# Side-chain swaps in a nanobody against a DUF4242 protein

The target is a DUF4242 domain-containing protein from Gammaproteobacteria. Its site spans helices and strands, mixing nonpolar and charged side chains.

Target sequence: MSYLVMERTFDEPMLDADLARMGERLGPCLQDHSVQWLRSYLSSDRRRMICTFQAPDAEAVRMAYRTAGYPFERVWQAMVLPTDAGLAPPTS

Starting nanobody: QVQLVESGGGSVQAGGSLRLSCAASGRTFSNKNMAWFRQAPGKERENVAVITANLGDTYYAESVKGRFTISRDNAKNTVYLQMNSLKPEDTAVYYCAAAKYNFFGLFYSENYAYWGQGTQVTVSS

Computed backbone of the complex, before any changes:
């Protein structure tokens, strides 16, 4: 399982009803492709969205969106910071 | 397939506290986004709080932020709503709900497939 970031933009601001509809349509496709939703960020003008997932690979995320009929701009693999590779404890 | 049972409702004076519990039965409950909704007489059902399955992120309606806390105990298959500094406007039937799918749209009742019967909370002045 890898961490994935997905970027989308919208021609019109996403209203709350649009978000609910997207959740209903995309949810089963994400599940079918073993894509686990982690967190999403919607811009203050509601025209840009970043979604984060865990999935087998970026293609799983692309296929879920494609199957649901939703566009996406970019999907890329990420690592989470801080890494567990010997990072020093934080200091205040 | 999933059953949700709320408990802990009752009457309390303004400024008081209550803790609601939502016990779940059925398969694979710990992997669902969970939410509390409420419905006051003559009003539409509204989201109060959500806890997400994968990260355990919590989200709250503006009207309850700082006063209510949602939490989850996976060992007991139970979700809680700690309600502090209660106000008469918090009077409602409170419902526990489990998501159809774990995705955003957390505040909308149509994204929730499983519902409890509700528990009454009454806050007197």
């Amino acid at each position: 399982m890898s961490y994935l970031v997905m970027e989308r933009t919208f021609d019109e601001p996403m209203l709350d009803a649009d978000l609910a509809r997207m959740g209903e349509r995309l949810g089963p496709c994400l599940q079918d492709h073993s894509v686990q939703w982690l967190r999403s960020y919607l811009s203050s003008d509601r025209r840009r969205m970043i979604c984060t997932f865990q999935a087998p690979d970026a293609e799983a995320v692309r296929m879920a969106y494609r199957t649901a009929g939703y566009p996406f701009e970019r999907v890329w693999q990420a690592m989470v910071l801080p890494t567990d590779a010997g990072l020093a404890p934080p200091t205040s | 397939q999933v059953q949700l049972v709320e408990s802990g409702g009752g009457s309390v004076q303004a400024g008081g506290s209550l803790r609601l519990s939502c016990a779940a039965s059925g398969r694979t409950f710990s992997n669902k986004n969970m939410a509390w909704f409420r419905q006051a007489p003559g009003k539409e059902r509204e989201n109060v709080a959500v806890i997400t399955a994968n990260l355990g992120d919590t989200y709250y309606a503006e009207s309850v932020k700082g006063r209510f806390t949602i939490s989850r105990d996976n060992a007991k298959n139970t979700v809680y709503l700690q309600m502090n500094s209660l106000k008469p406007e918090d009077t409602a039937v409170y419902y526990c709900a489990a998501a159809k799918y774990n995705f955003f749209g957390l505040f909308y009742s149509e994204n929730y497939a499983y519902w409890g019967q509700g528990t009454q909370v009454t806050v007197s002045s």

All structures and binding outcomes here are computed predictions, not laboratory measurements. Residues are numbered sequentially along each chain, not by an antibody scheme. Each variant makes one swap in the working design, the best nanobody so far.

## Leu55 to Asn

Q: The binder's Leu55, in CDR2, rests against target Leu38 and Arg39. What happens with asparagine?

A: Computed binding goes down sharply, and no reliable bound arrangement emerges. A polar amide probably cannot replace leucine's nonpolar contact.

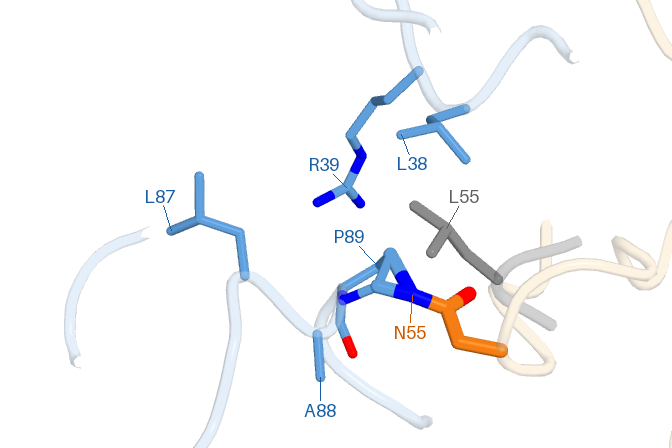
Leu55 to Asn near target Leu38 and Arg39, with the old side chain gray, the new one orange and target residues blue. The close-ups each come from a single predicted structure, whose polar contacts are dashed; some don't hold up in repeat predictions, and the text doesn't count them.

## Asp57 to Gln

Q: Binder Asp57, in CDR2, forms a salt bridge with target Arg39. How does glutamine fare?

A: The swap is computed to be unfavorable. Glutamine touches Arg39 and hydrogen-bonds to it, which likely falls short of the lost charge pairing.

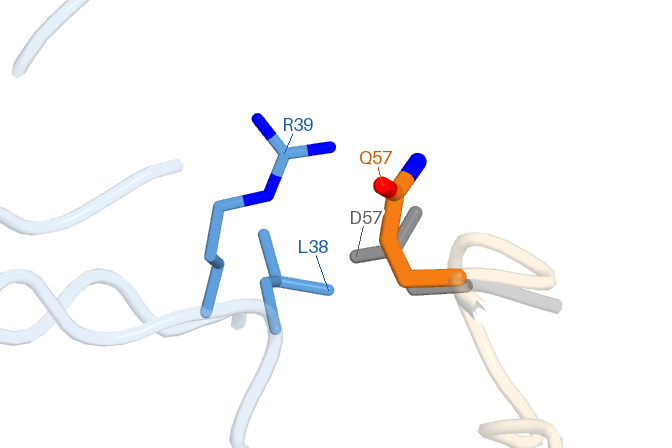
Asp57 to Gln beside target Leu38 and Arg39.

## Phe104 to Leu

Q: In CDR3, binder Phe104 contacts target Leu19, Met22, Trp37 and Met49. What does leucine do?

A: Computed binding goes up, and Leu104 joins the working design. It keeps Leu19 and Trp37, while binder Phe103 gains target Met22 and Cys51. The smaller side chain may let its neighbor settle in.

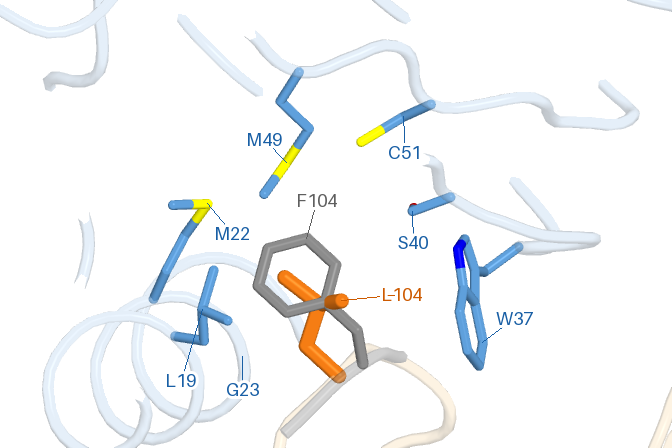
Phe104 to Leu among target Leu19, Met22, Trp37 and Met49.

## Asn111 to Met

Q: Binder Asn111, in CDR3, only grazes target Ala20 and Glu24. What follows from methionine?

A: The predicted effect is positive, so Met111 is kept. It lies against target Gly23 and Glu24, suggesting that a longer, nonpolar chain covers this helix better.

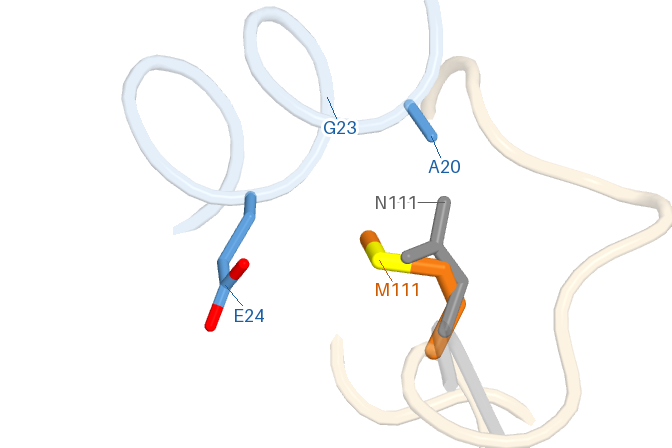
Asn111 to Met near target Ala20, Gly23 and Glu24.

## Phe103 to Tyr

Q: Binder Phe103 sits among target Met22, Gly23, Leu26, Leu30, Trp37 and Phe53. How does tyrosine compare?

A: It is disfavored by the calculation. The ring keeps those contacts and adds a hydrogen bond to target Tyr65, which perhaps fails to repay burying a hydroxyl in this greasy pocket.

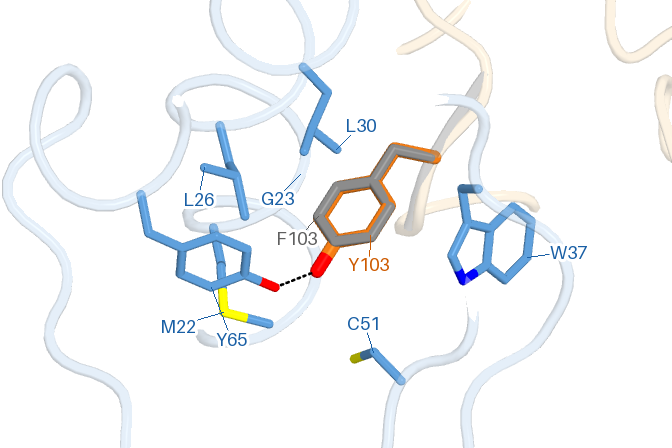
Phe103 to Tyr among target Leu26, Leu30, Trp37 and Tyr65.

## Asp57 to Glu

Q: Binder Asp57 pairs with target Arg39. What if it becomes the longer glutamate?

A: The predicted effect is strongly negative. The salt bridge survives, but binder Thr52 loses target Trp37 and binder Leu104 loses target Met49, while other contacts form. Extra length may shift the fit, though the contacts hardly explain so large a drop.

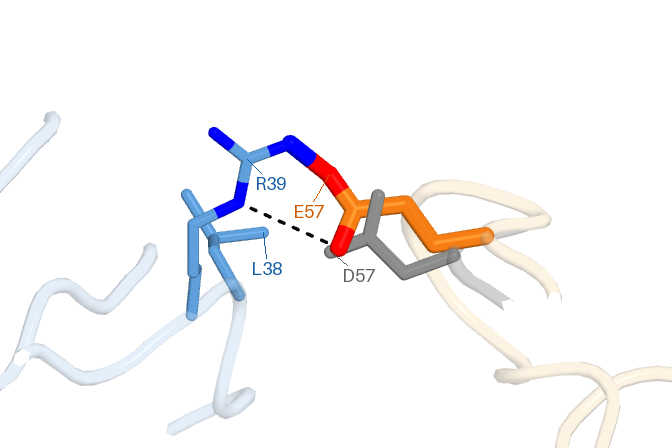
Asp57 to Glu beside target Leu38 and Arg39.

## Asp57 to Asn

Q: How does asparagine, similar in size but neutral, compare with binder Asp57 opposite target Arg39?

A: Computed binding goes down steeply. A hydrogen bond replaces the salt bridge. Together, the variants here suggest that both aspartate's charge and its length matter.

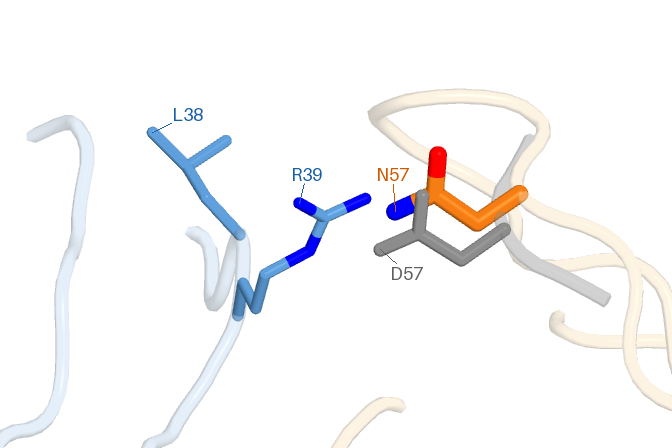
Asp57 to Asn beside target Leu38 and Arg39.

## Phe103 to Asn

Q: Binder Phe103 occupies the pocket around target Leu26, Leu30 and Trp37. What does asparagine do there?

A: It is computed to be highly unfavorable. Asparagine reaches only target Gly23, hydrogen-bonding to its backbone, and presumably leaves the pocket unfilled.

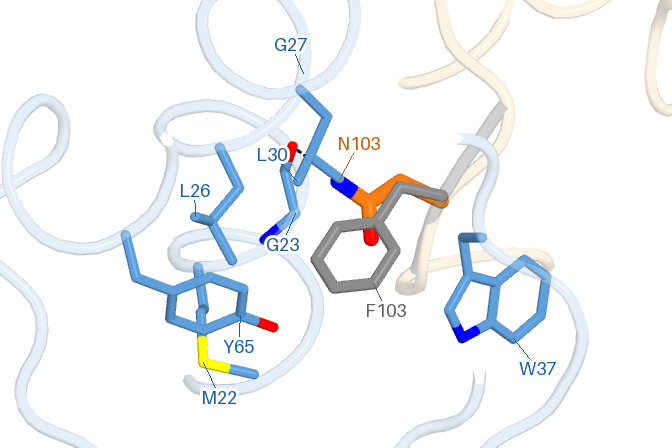
Phe103 to Asn among target Gly23, Leu26, Leu30 and Trp37.

## Tyr101 to Phe

Q: Binder Tyr101, in CDR3, lies on target Gly27, Pro28 and Gln31. What happens with phenylalanine?

A: Computed binding is essentially unchanged, and Tyr101 stays. The same contacts remain, so the hydroxyl seems dispensable.

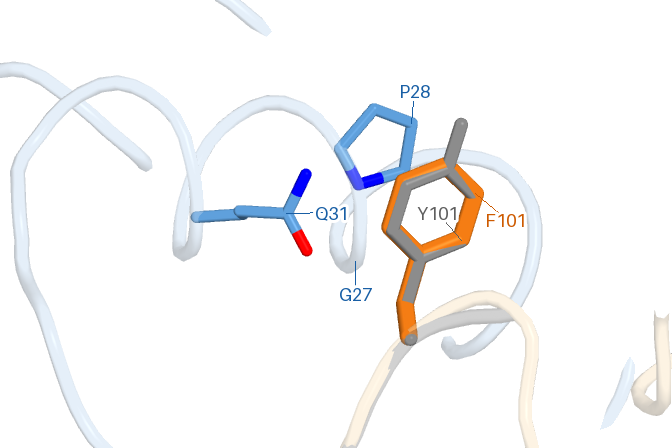
Tyr101 to Phe against target Gly27, Pro28 and Gln31.

## Leu104 to Phe

Q: Binder Leu104 now touches target Trp37 and Met49. How does phenylalanine fare with Met111 present?

A: The calculation disfavors it. The ring adds target Leu19 and Met22, but its bulk may crowd binder Phe103. Touching more residues need not mean fitting better.

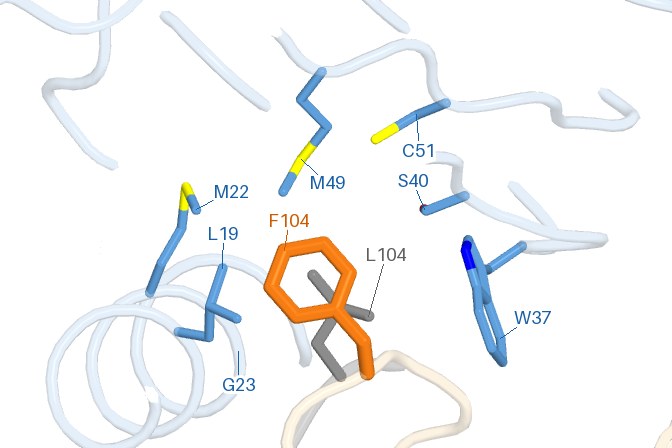
Leu104 to Phe among target Leu19, Met22, Trp37 and Met49.

## Leu55 to Phe

Q: Binder Leu55 meets target Leu38 and Arg39. What does phenylalanine's ring change?

A: The predicted effect is negative. Both contacts persist, but binder Leu106 loses target Trp37. The ring may nudge the binder away from this strand.

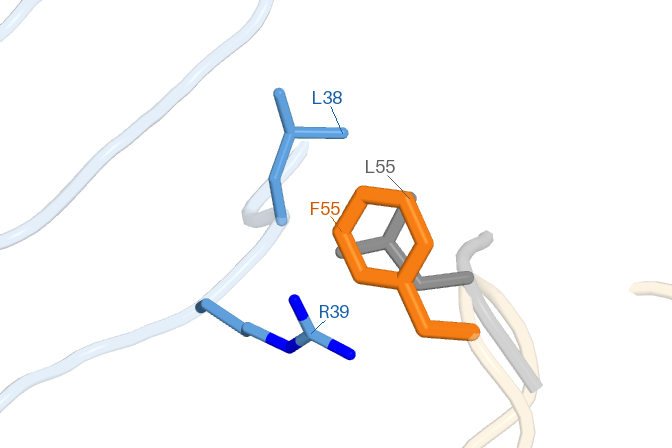
Leu55 to Phe against target Leu38 and Arg39.

## Leu104 to Asp

Q: Binder Leu104 leans on target Trp37 and Met49. What if it becomes aspartate?

A: This variant is heavily disfavored by the calculation. Aspartate merely brushes target Leu19 and Trp37, probably sacrificing packing while placing a charge in nonpolar surroundings.

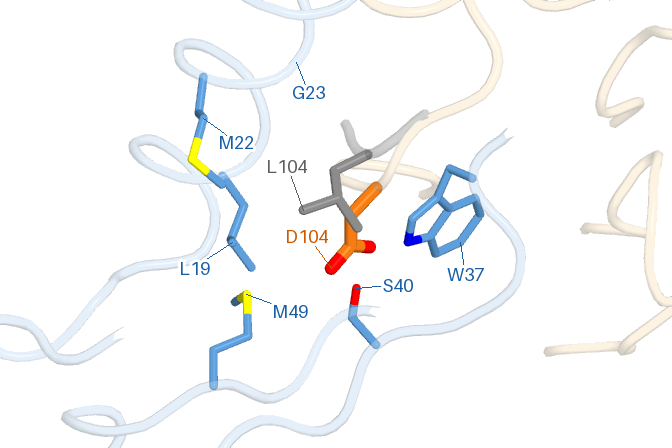
Leu104 to Asp near target Leu19, Trp37 and Met49.

## Gly105 to Glu

Q: Binder Gly105, in CDR3, skims target Leu19 and Ala20. What does glutamate bring?

A: Computed binding goes far down. Glutamate finds no lasting partner, and binder Thr52 and Leu104 lose contacts. Accommodating a side chain may distort the loop.

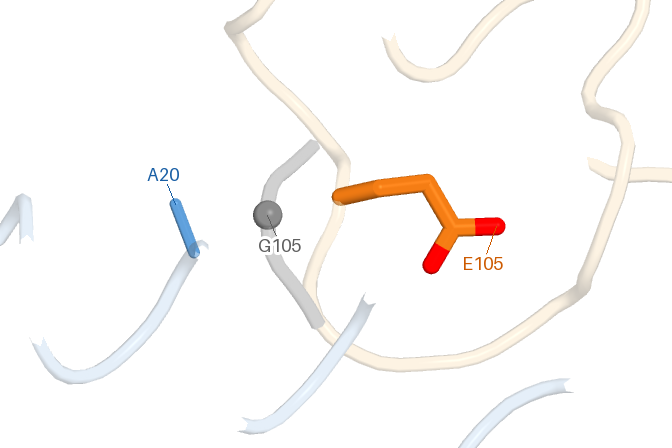
Gly105 to Glu near target Ala20.

## Gly105 to Arg

Q: What about positively charged arginine at binder Gly105, beside target Leu19 and Ala20?

A: The swap is computed to be very unfavorable. Arginine reaches Ala20, but the contacts lost include binder Tyr108 with target Asp16. Since both charges fare poorly, limited room or backbone shape is the likelier cause.

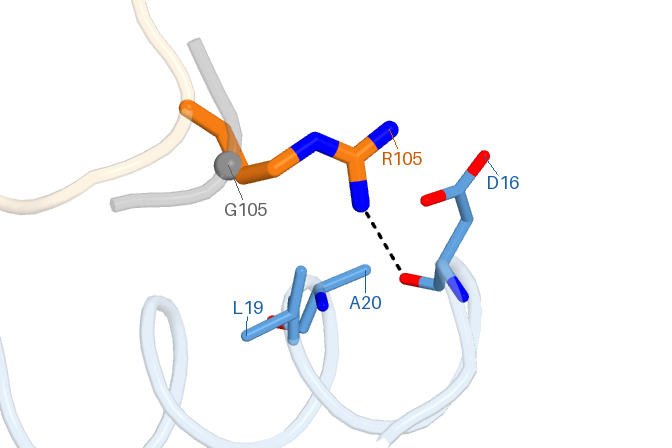
Gly105 to Arg near target Asp16, Leu19 and Ala20.

## Met111 to Lys

Q: Binder Met111 covers target Gly23 and Glu24. How does lysine compare?

A: Computed binding goes down. Lysine forms a salt bridge with Glu24 and a hydrogen bond to the target's Ala20 backbone, but binder Leu104 loses target Trp37 and Met49. The polar gains apparently do not offset the lost packing.

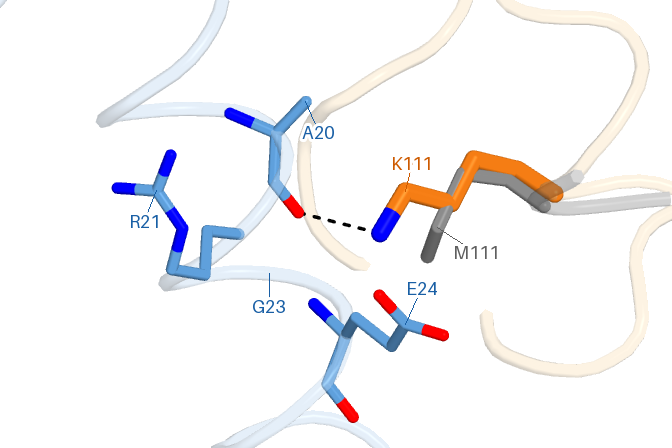
Met111 to Lys near target Ala20, Gly23 and Glu24.

## Phe103 to Trp

Q: Binder Phe103 contacts target Met22, Gly23, Leu26, Leu30, Trp37 and Phe53. What happens with tryptophan?

A: It is favored by the calculation and enters the working design. Tryptophan keeps those contacts, adds target Cys51 and hydrogen-bonds to the backbone of target Leu19. The larger ring likely fills the pocket better while satisfying its own NH group.

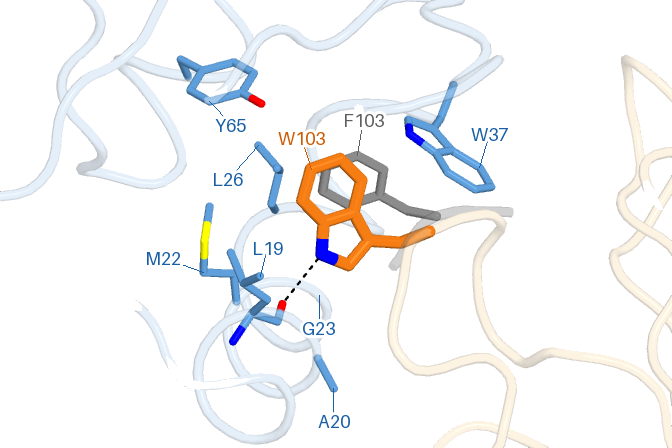
Phe103 to Trp among target Leu19, Met22, Leu26 and Trp37.

## Gly105 to Thr

Q: Binder Gly105 now lightly touches only target Ala20. What does threonine do?

A: The predicted effect is negative. Threonine contacts target Leu19 and Ala20, while binder Tyr108 loses target Ala17. Even a modest side chain seems to disturb the loop's fit.

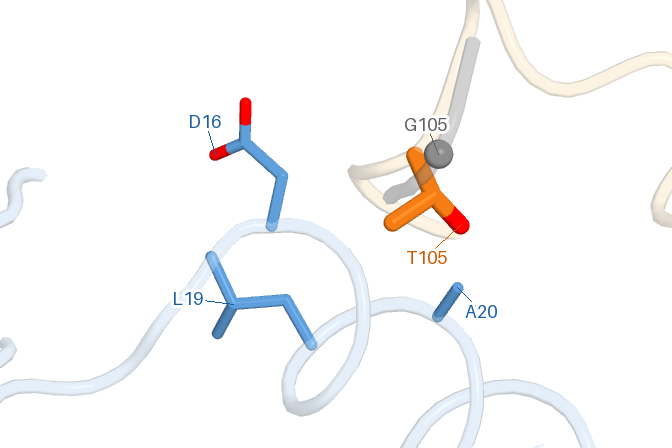
Gly105 to Thr near target Asp16, Leu19 and Ala20.

## Leu55 to Val

Q: Binder Leu55 still rests on target Leu38 and Arg39. How does the smaller valine fare?

A: The predicted effect is about neutral, and Leu55 stays. Valine holds both contacts, suggesting that a compact aliphatic side chain suffices.

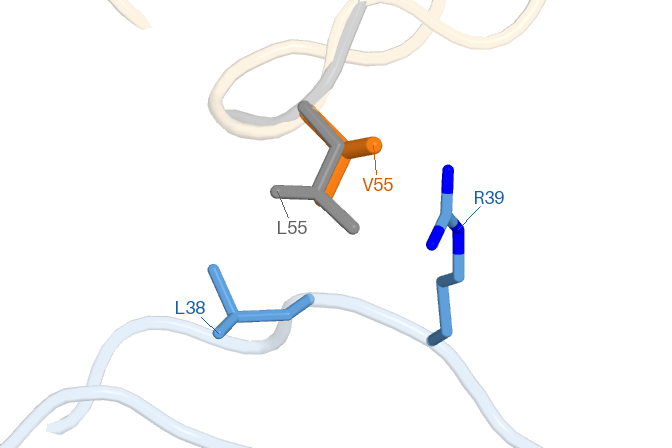
Leu55 to Val against target Leu38 and Arg39.

## What this target wants from a binder

The best design carries Phe104 to Leu, Asn111 to Met and Phe103 to Trp. The calculation strongly favors it over the start, and its interface is predicted with confidence.

Final sequence: QVQLVESGGGSVQAGGSLRLSCAASGRTFSNKNMAWFRQAPGKERENVAVITANLGDTYYAESVKGRFTISRDNAKNTVYLQMNSLKPEDTAVYYCAAAKYNWLGLFYSEMYAYWGQGTQVTVSS

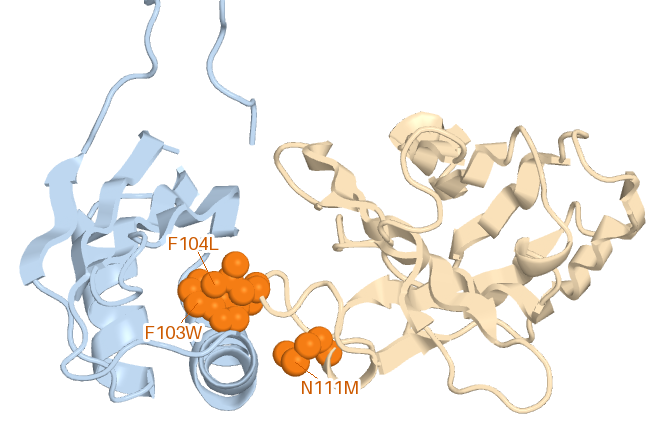
The final complex, with the target pale blue, the binder pale orange and the swapped side chains Trp103, Leu104 and Met111 as orange spheres.

The predictions favor a large aromatic at binder position 103, best of all tryptophan, in the pocket around target Leu26, Leu30, Trp37 and Phe53. Beside it, they prefer leucine at 104 and glycine at 105, with methionine at 111 against the helix bearing target Ala20. Tyrosine and phenylalanine serve about equally at 101.

Along the target strand, they favor binder Asp57 paired with target Arg39, and leucine or valine at 55. Binder Asn54 hydrogen-bonds to the backbone of target Trp37, and binder Thr52 and Tyr108 add packing, though no variant tests these positions.

The calculation disfavors small polar residues at 55, 103 and 104, phenylalanine at 55 or 104, added side chains at 105, and altered charge or length at 57. A new hydrogen bond or salt bridge, as with Tyr103 or Lys111, does not by itself raise predicted binding.